Nanobody design against a plasmid stabilization protein

The target was a plasmid stabilization protein from Actinophytocola sp., possibly a single domain of it.

Target sequence: MSDSYSIEFRRSAEKALAKLDGRTRARILRNVAALADDPRPTGVKSLTGEHGLWRIRVGDYRVVYEIRDNELLVLVIRVAHRREVYRKH

Starting nanobody, numbered sequentially along the chain: QVQLQESGGGLVQPGGSLRLSCAASGRTSNILLVSWFRQAPGKEREFVAVAIVASTTIFYADSVQGRFTVSRDDAKNTVYLQMNSLKPEDTAVYYCAIFALGGGGGGYDYWGQGTQVTVSA

Computed backbone of the complex, before any changes:
Amino acid sequence: MSDSYSIEFRRSAEKALAKLDGRTRARILRNVAALADDPRPTGVKSLTGEHGLWRIRVGDYRVVYEIRDNELLVLVIRVAHRREVYRKH
Amino acid sequence: QVQLQESGGGLVQPGGSLRLSCAASGRTSNILLVSWFRQAPGKEREFVAVAIVASTTIFYADSVQGRFTVSRDDAKNTVYLQMNSLKPEDTAVYYCAIFALGGGGGGYDYWGQGTQVTVSA
């Protein structure tokens, strides 16, 4: 029995995705859509060291999301260019 | 493998409406997302909308936002594109395309053959 997660987007992530060109948005959404079947794919990073926030890389972009296993939900929190994420260090 | 068939295209006057269908068959349980694209003569293929199977969120190109609506009939494995307030610049061949689980490329895994939409007086 495999668990399948639903995917929701925070409004700020929706707005960020809406501003991208169509090809870039499609590539990111393909990787996000795959989280429904595997919310912790190979190469994912935990941002807090706890079961809070996770990050995947899609080209020059980073997608930050929360996994709510009890709800079978992936909540996409932020989509940002790697330069923006890097500067926040 | 997945086969996609678009239908519903035709000739319509400006301001009119059309509803396109994208019917999927084959291994449809592997479909992760469905996108609509269009291509006018002499132009590059242009993103129109994308729906994620696991989500209720749908993303639209700015040029169609508020006029086009995507819906799904999961029992029929069909995605619809309702096109309202059509303009001559919407004239194009419309394609549906999918990403499937296990696909490996940077592009879409399967495409339909397209359906012609013509908006003219």
């Amino acid at each position: 029995m495999s668990d399948s997660y639903s995917i929701e987007f925070r409004r700020s992530a929706e707005k960020a995705l809406a501003k991208l060109d169509g090809r870039t948005r499609a590539r990111i959404l393909r990787n996000v859509a795959a989280l429904a079947d595997d919310p912790r794919p190979t190469g994912v990073k935990s941002l807090t060291g706890e079961h809070g926030l996770w990050r995947i890389r899609v080209g020059d972009y980073r997608v930050v999301y929360e996994i709510r296993d009890n709800e079978l939900l992936v909540l996409v929190i932020r989509v940002a260019h790697r330069r923006e994420v890097y500067r926040k260090h | 493998q997945v086969q996609l068939q678009e239908s519903g295209g035709g000739l319509v006057q400006p301001g009119g409406s059309l509803r396109l269908s994208c019917a999927a068959s084959g291994r449809t349980s592997n479909i992760l997302l469905v996108s609509w694209f269009r291509q006018a003569p002499g132009k590059e293929r242009e993103f129109v909308a994308v729906a994620i199977v696991a989500s209720t969120t749908i993303f639209y190109a700015d040029s169609v936002q508020g006029r086009f609506t995507v819906s799904r009939d999961d029992a029929k494995n069909t995605v619809y594109l309702q096109m309202n307030s059509l303009k001559p610049e919407d004239t194009a061949v419309y394609y549906c395309a999918i990403f499937a689980l296990g696909g490996g490329g940077g592009g879409y895994d399967y495409w339909g053959q397209g359906t012609q939409v013509t908006v003219s007086a």

All structures and binding changes described here were computed, and none was measured.

Design 1. T57Y changed the binder's CDR2, where Thr57 lay against target Phe9 and Glu14. Predicted affinity decreased. Tyr57 kept those neighbours and reached target Glu8, but binder Phe47 lost target Arg25 and binder Val50 lost target Leu29. The bulky phenol may have shifted the nanobody, so the starting sequence remained the template.

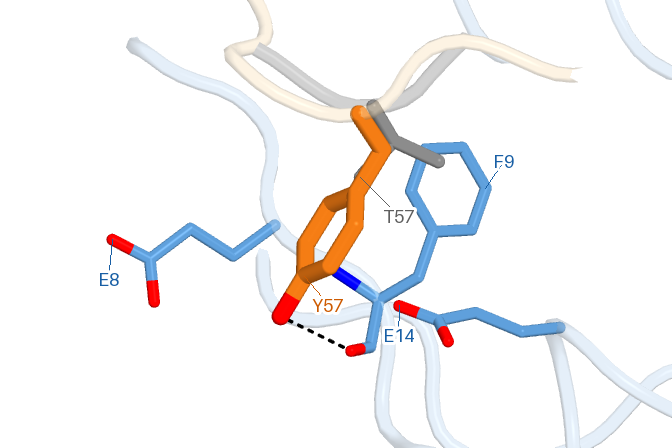
T57Y beside target Glu8, Phe9 and Glu14, with the old side chain gray, the new one orange and target residues blue. Throughout, dashed lines are the polar contacts of just the one model drawn; some don't hold up in repeat predictions, and the text doesn't count them.

Design 2. F59Y added a hydroxyl to a CDR2 ring that nestled among target Phe9, Glu14, Leu17, Arg25 and Leu29. The result was a large predicted loss. No reliable complex emerged, perhaps because this snug, largely hydrophobic site could not accommodate the polar tip.

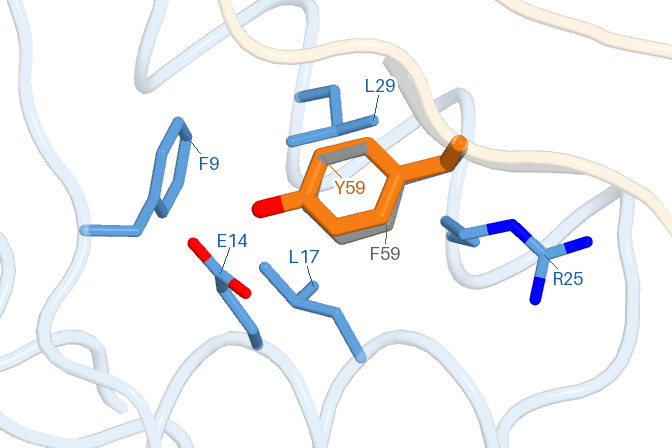
F59Y laid onto the earlier pose, with target Phe9, Glu14, Leu17, Arg25 and Leu29.

Design 3. L32Y+S55H+G104D spanned all three CDRs. Leu32 had rested on target Ala33 and Ala34, Ser55 had hydrogen-bonded to the backbone of target Ile7, and Gly104 had grazed target Arg30. Computed binding went down sharply. The placement became uncertain, possibly from crowding by the larger side chains, though no single mutation could be blamed.

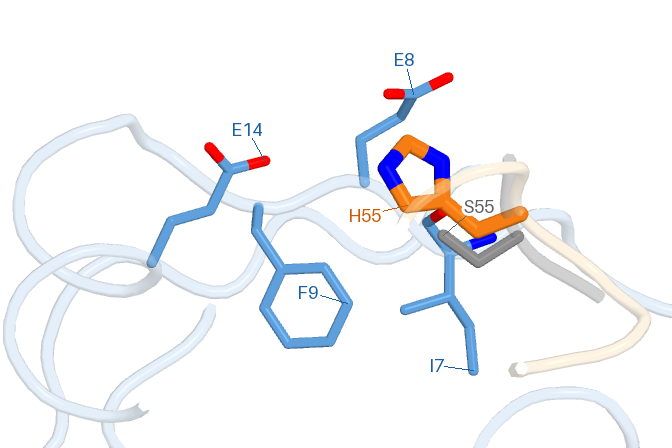
S55H near target Ile7, Glu8, Phe9 and Glu14.

Design 4. In I52L+F99L+L101V, CDR2 Ile52 had contacted target Phe9, Leu29 and Ala33, while in CDR3 Phe99 had leaned on target Arg30 and Leu101 had brushed target Asp37. This gave a predicted loss. Leu52 and Leu99 kept the same partners, and Val101 had no lasting contact. Binder Thr56 gained a hydrogen bond to target Glu8, but binder Gly103 lost its bond to target Arg30 and binder Leu32 left target Ala34, suggesting a poorer fit along the helix.

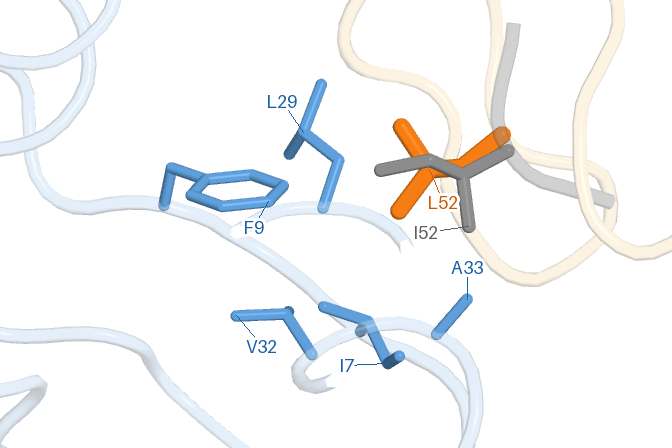
I52L with target Ile7, Phe9, Leu29, Val32 and Ala33.

Design 5. A54L enlarged a CDR2 residue that sat against target Ile7 and shared a backbone hydrogen bond with it. Predicted affinity decreased greatly. The bond survived, but Leu54 contacted target Ala36 instead of packing against Ile7. Close approach to this target strand probably depended on a small side chain.

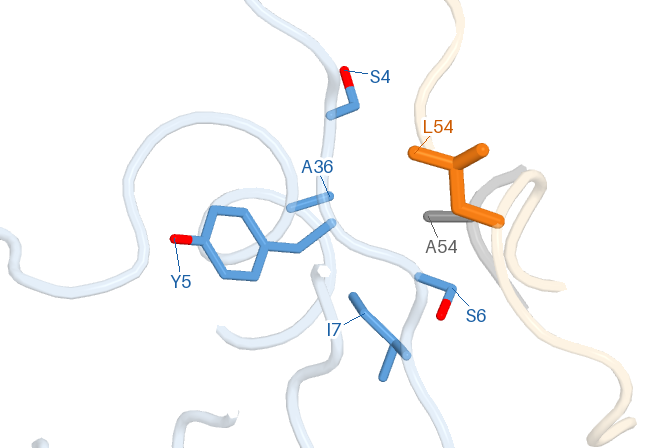
A54L with target Ser4, Tyr5, Ser6, Ile7 and Ala36.

Design 6. F59L+F99W+G106L replaced the ring beside target Phe9, Glu14, Leu17, Arg25 and Leu29, along with two CDR3 residues near target Arg30, which Phe99 had covered and Gly106 had only skimmed. A large predicted loss followed. The model found no dependable arrangement, leaving the effects of the missing ring and the added CDR3 bulk unresolved.

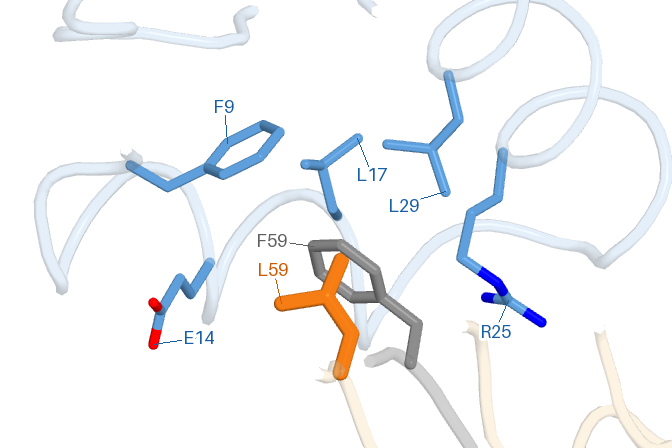
F59L among target Phe9, Glu14, Leu17, Arg25 and Leu29.

Design 7. F59V put a short, branched side chain where Phe59 had spanned target Phe9, Glu14, Leu17, Arg25 and Leu29. Computed binding went down steeply. No trustworthy pose was obtained. Valine, although hydrophobic, was probably too small to bridge the site.

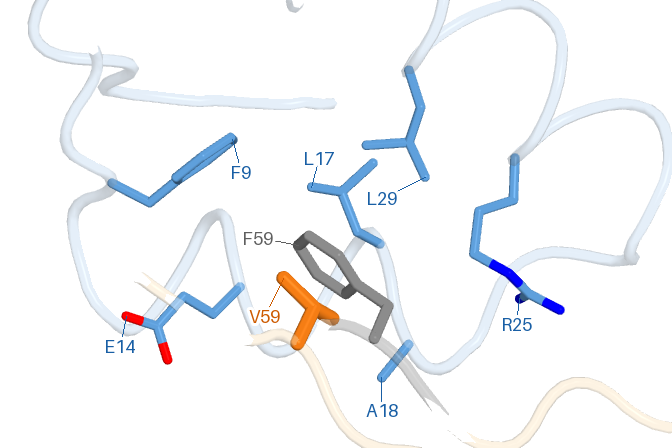
F59V with target Phe9, Glu14, Leu17, Ala18, Arg25 and Leu29.

Design 8. F59L alone replaced the same ring between target Phe9 and the neighbouring helical residues. Predicted affinity decreased. Leu59 retained only target Leu17, and binder Ile52 lost target Leu29, although binder Thr56 gained a hydrogen bond to target Glu8. Leucine apparently filled the site better than valine but less fully than phenylalanine. The milder result implied that the CDR3 mutations had added to the predicted loss in design 6.

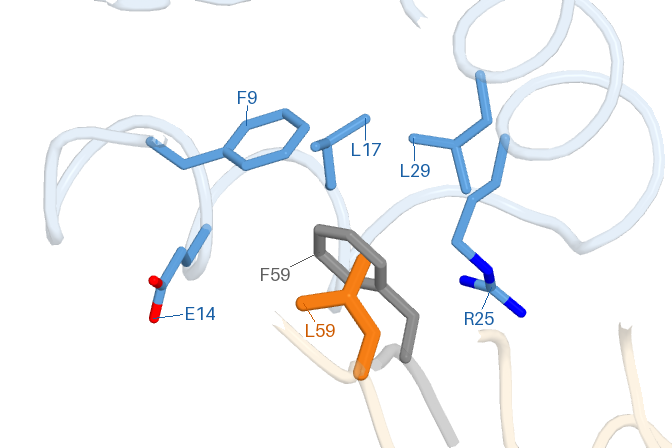
F59L alongside target Phe9, Glu14, Leu17, Arg25 and Leu29.

Design 9. T56N altered a CDR2 residue in marginal contact with target Ile7. It produced a predicted loss. Asn56 touched Ile7 just as lightly, so the contacts offered no explanation.

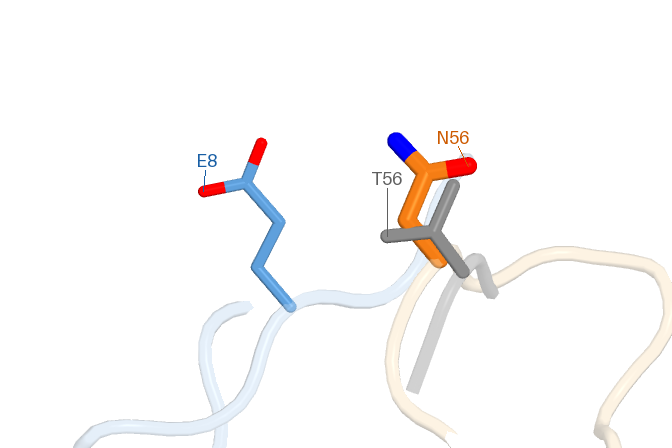
T56N near target Glu8.

Design 10. L33I+I52V+G105N changed CDR1 Leu33, which lay on target Leu29 and Arg30, CDR2 Ile52, which met target Phe9, Leu29 and Ala33, and CDR3 Gly105, whose backbone bonded to target Arg30. Computed binding went up, and this became the template. Ile33 added target Ala33, Val52 gave up target Phe9, and Asn105 made no persistent contact. Binder Phe59 also left target Phe9, and the backbone bond to target Arg30 from binder Gly107 gave way to one from Gly104. The branched pair at 33 and 52 may have fitted the helix better, but neither was tested alone.

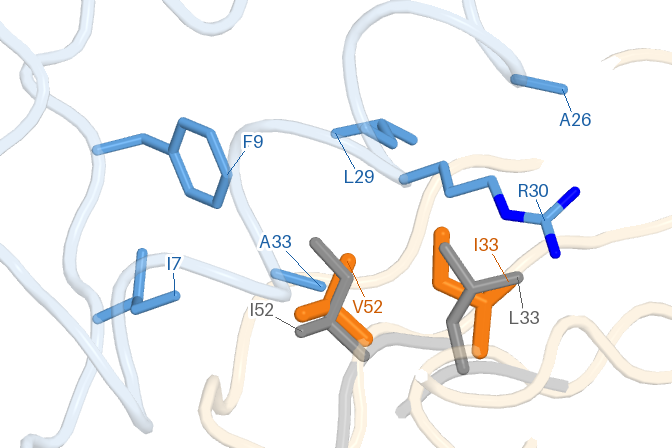
L33I+I52V with target Ile7, Phe9, Ala26, Leu29, Arg30 and Ala33.

Design 11. V50W+A100F+G103L enlarged CDR2 Val50, which contacted target Leu29, and CDR3 Ala100 and Gly103, both at the fringe of target Arg30. Predicted affinity decreased substantially. The complex could not be placed with confidence. Tryptophan may have overfilled the space beside target Leu29, though the CDR3 mutations could also have been responsible.

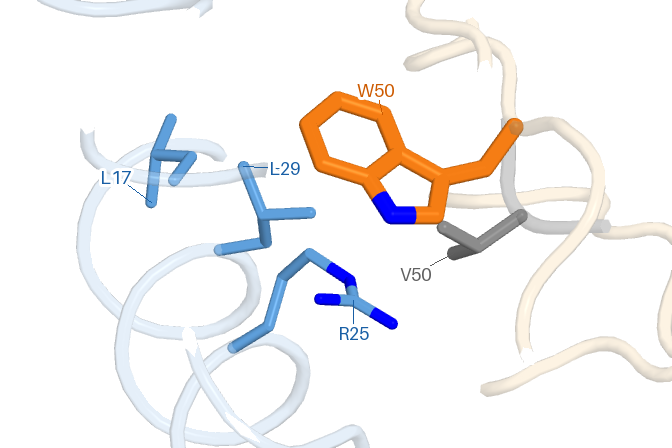
V50W facing target Leu17, Arg25 and Leu29.

Design 12. S55R+F99L+G103L replaced Ser55, the hydrogen-bond partner of target Ile7, Phe99, now against target Ala26 and Arg30, and Gly103, which grazed target Arg30. The predicted loss was large. No convincing pose remained. As in design 3, removing the serine's short-range bond was a plausible cause, but it was not isolated.

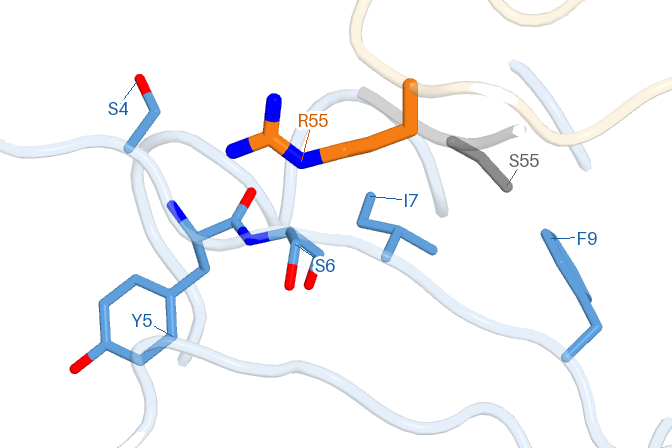
S55R with target Ser4, Tyr5, Ser6, Ile7 and Phe9.

Design 13. G103P placed proline in the glycine-rich CDR3, at a position that scarcely reached target Arg30. This brought a predicted gain and was carried into the template. Pro103 had no regular target contact, binder Phe99 left target Ala26, and binder Gly104 lost its bond to target Arg30. The contacts did not account for the result, though proline may have helped by restricting a floppy loop.

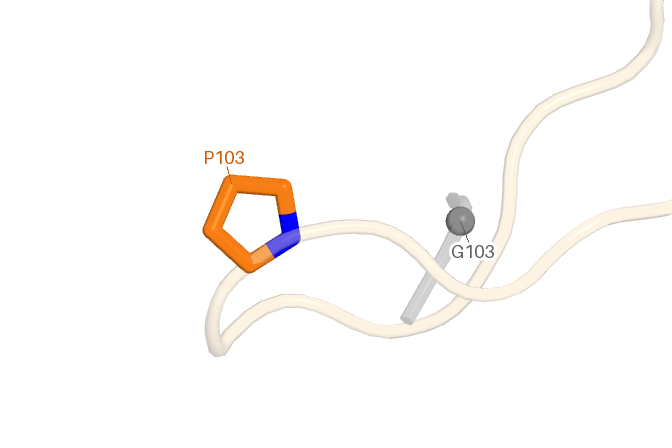
G103P, with the old binder laid onto the new pose and no target residue close enough to draw.

Design 14. In T57F+I58V+F99Y, Thr57 had touched target Phe9 and hydrogen-bonded to target Glu14, its neighbour Ile58 had no stable contact, and Phe99 had rested on target Arg30. Predicted affinity increased, and all three mutations joined the template. Phe57 packed against target Phe9, Glu14 and Leu29, while Val58 stayed clear and Tyr99 remained on target Arg30. Binder Phe59 traded target Glu14 for Ala18, binder Val52 left target Leu29, and binder Phe47 left target Arg25. A nonpolar ring at 57 may have suited this hydrophobic patch better than the tyrosine of design 1, but the surrounding sequence also differed.

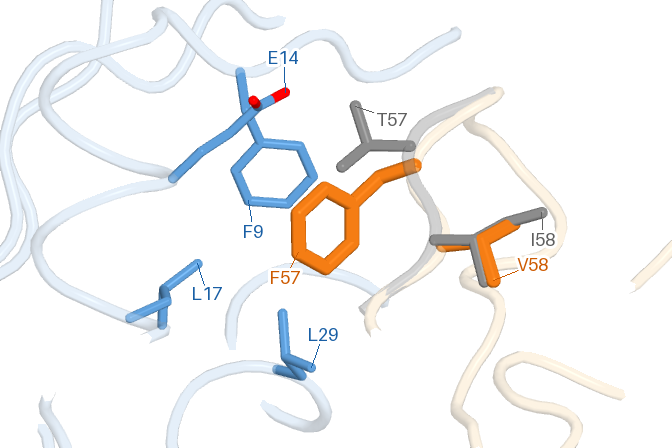
T57F+I58V with target Phe9, Glu14, Leu17 and Leu29.

Design 15. I33V+T56N+F59Y changed Ile33, against target Leu29, Arg30 and Ala33, Thr56, just within reach of target Ile7, and Phe59, against target Ala18 and Arg25. Computed binding went down markedly. Val33 kept only target Arg30, while Asn56 and Tyr59 retained the old partners and binder Val52 regained target Leu29. Reduced helix coverage may have mattered, and T56N and F59Y had each given a predicted loss before.

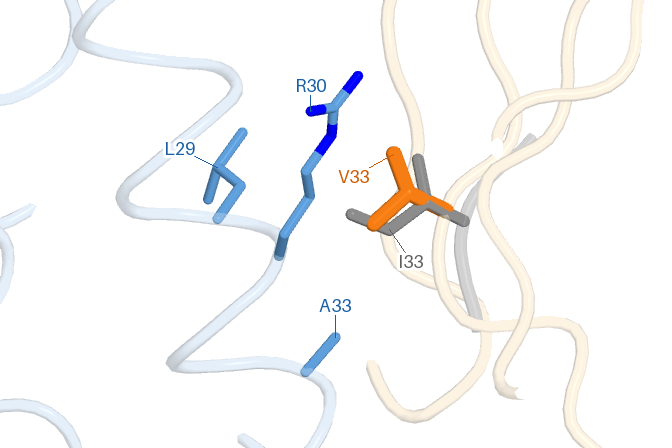
I33V opposite target Leu29, Arg30 and Ala33.

Design 16. Y99G removed the CDR3 ring lying against target Arg30. Predicted affinity was essentially unchanged, and the template kept Tyr99. Gly99 hardly reached the arginine, but the backbone of binder Ala100 bonded to it. Binder Ile33 exchanged target Ala33 for Ala26, and binder Val52 regained target Leu29. The ring either contributed little or was compensated by these adjustments.

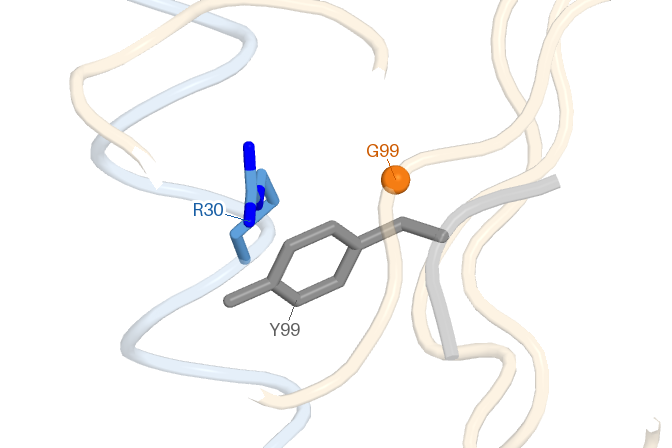
Y99G beside target Arg30.

Design 17. F57W+F59V+D109Y replaced Phe57, on target Phe9, Glu14 and Leu29, Phe59, on target Ala18 and Arg25, and CDR3 Asp109, which formed a salt bridge with target Arg30. There was a large predicted loss. Trp57 swapped target Leu29 for Leu17, Val59 held only target Arg25, and binder Val52 regained target Leu29. Tyr109 lay against target Arg30 and hydrogen-bonded to it, but lacked the complementary charge. F59V had been costly alone, so the missing salt bridge could not be singled out.

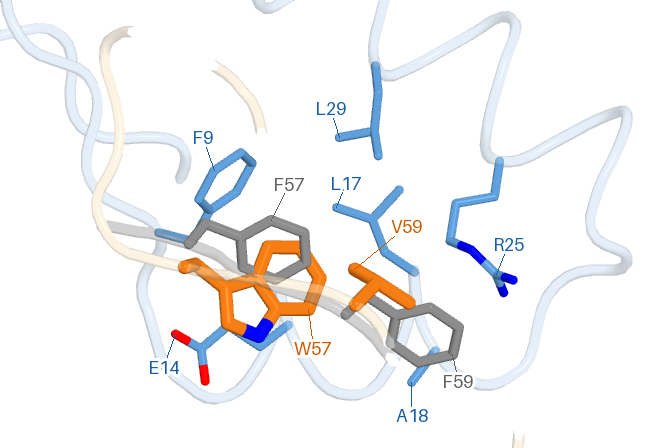
F57W+F59V with target Phe9, Glu14, Leu17, Ala18, Arg25 and Leu29.

Design 14 was the best overall, carrying L33I+I52V+T57F+I58V+F99Y+G103P+G105N. It had a confidently modelled interface and a large predicted gain over the start.

Final sequence: QVQLQESGGGLVQPGGSLRLSCAASGRTSNILIVSWFRQAPGKEREFVAVAVVASTFVFYADSVQGRFTVSRDDAKNTVYLQMNSLKPEDTAVYYCAIYALGPGNGGYDYWGQGTQVTVSA

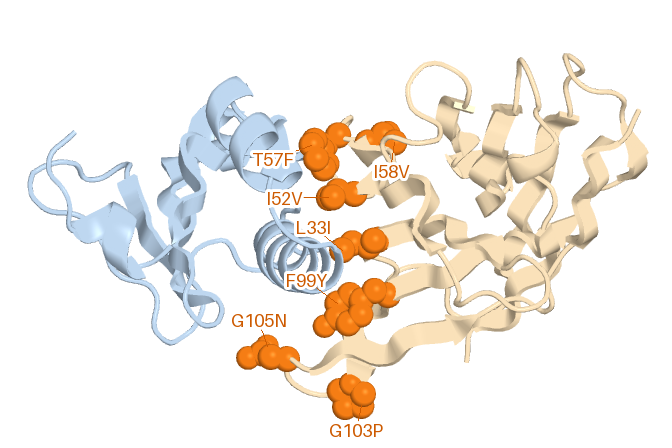
The whole final complex, with the target pale blue, the binder pale orange and side chains that differ from the start as orange spheres.

Against this target, the predictions favored nonpolar packing flanked by specific polar contacts. Binder position 59, ultimately against target Ala18 and Arg25, showed the clearest preference: phenylalanine outperformed tyrosine, leucine and valine. Binder Phe57 covered target Phe9, Glu14 and Leu29, while the aliphatic Leu32, Ile33, Val50 and Val52 lined the target helix from Leu29 to Ala34, although their individual contributions were not separated.

At the target strand, the predictions favored small Ala54 and Ser55 bonding to the backbone of target Ile7, with threonine next to them at binder position 56. In CDR3, the best design kept acidic Asp109 paired with target Arg30 and benefited from Pro103 without a direct contact, while the ring at 99 appeared dispensable. The changes to avoid were shrinking or hydroxylating Phe59, leucine at 54, asparagine at 56 and, at least in the starting sequence, tyrosine at 57. Bulky residues at 50 and 55 and removal of the charge at 109 also fared badly in the predictions, though only in combination with other mutations.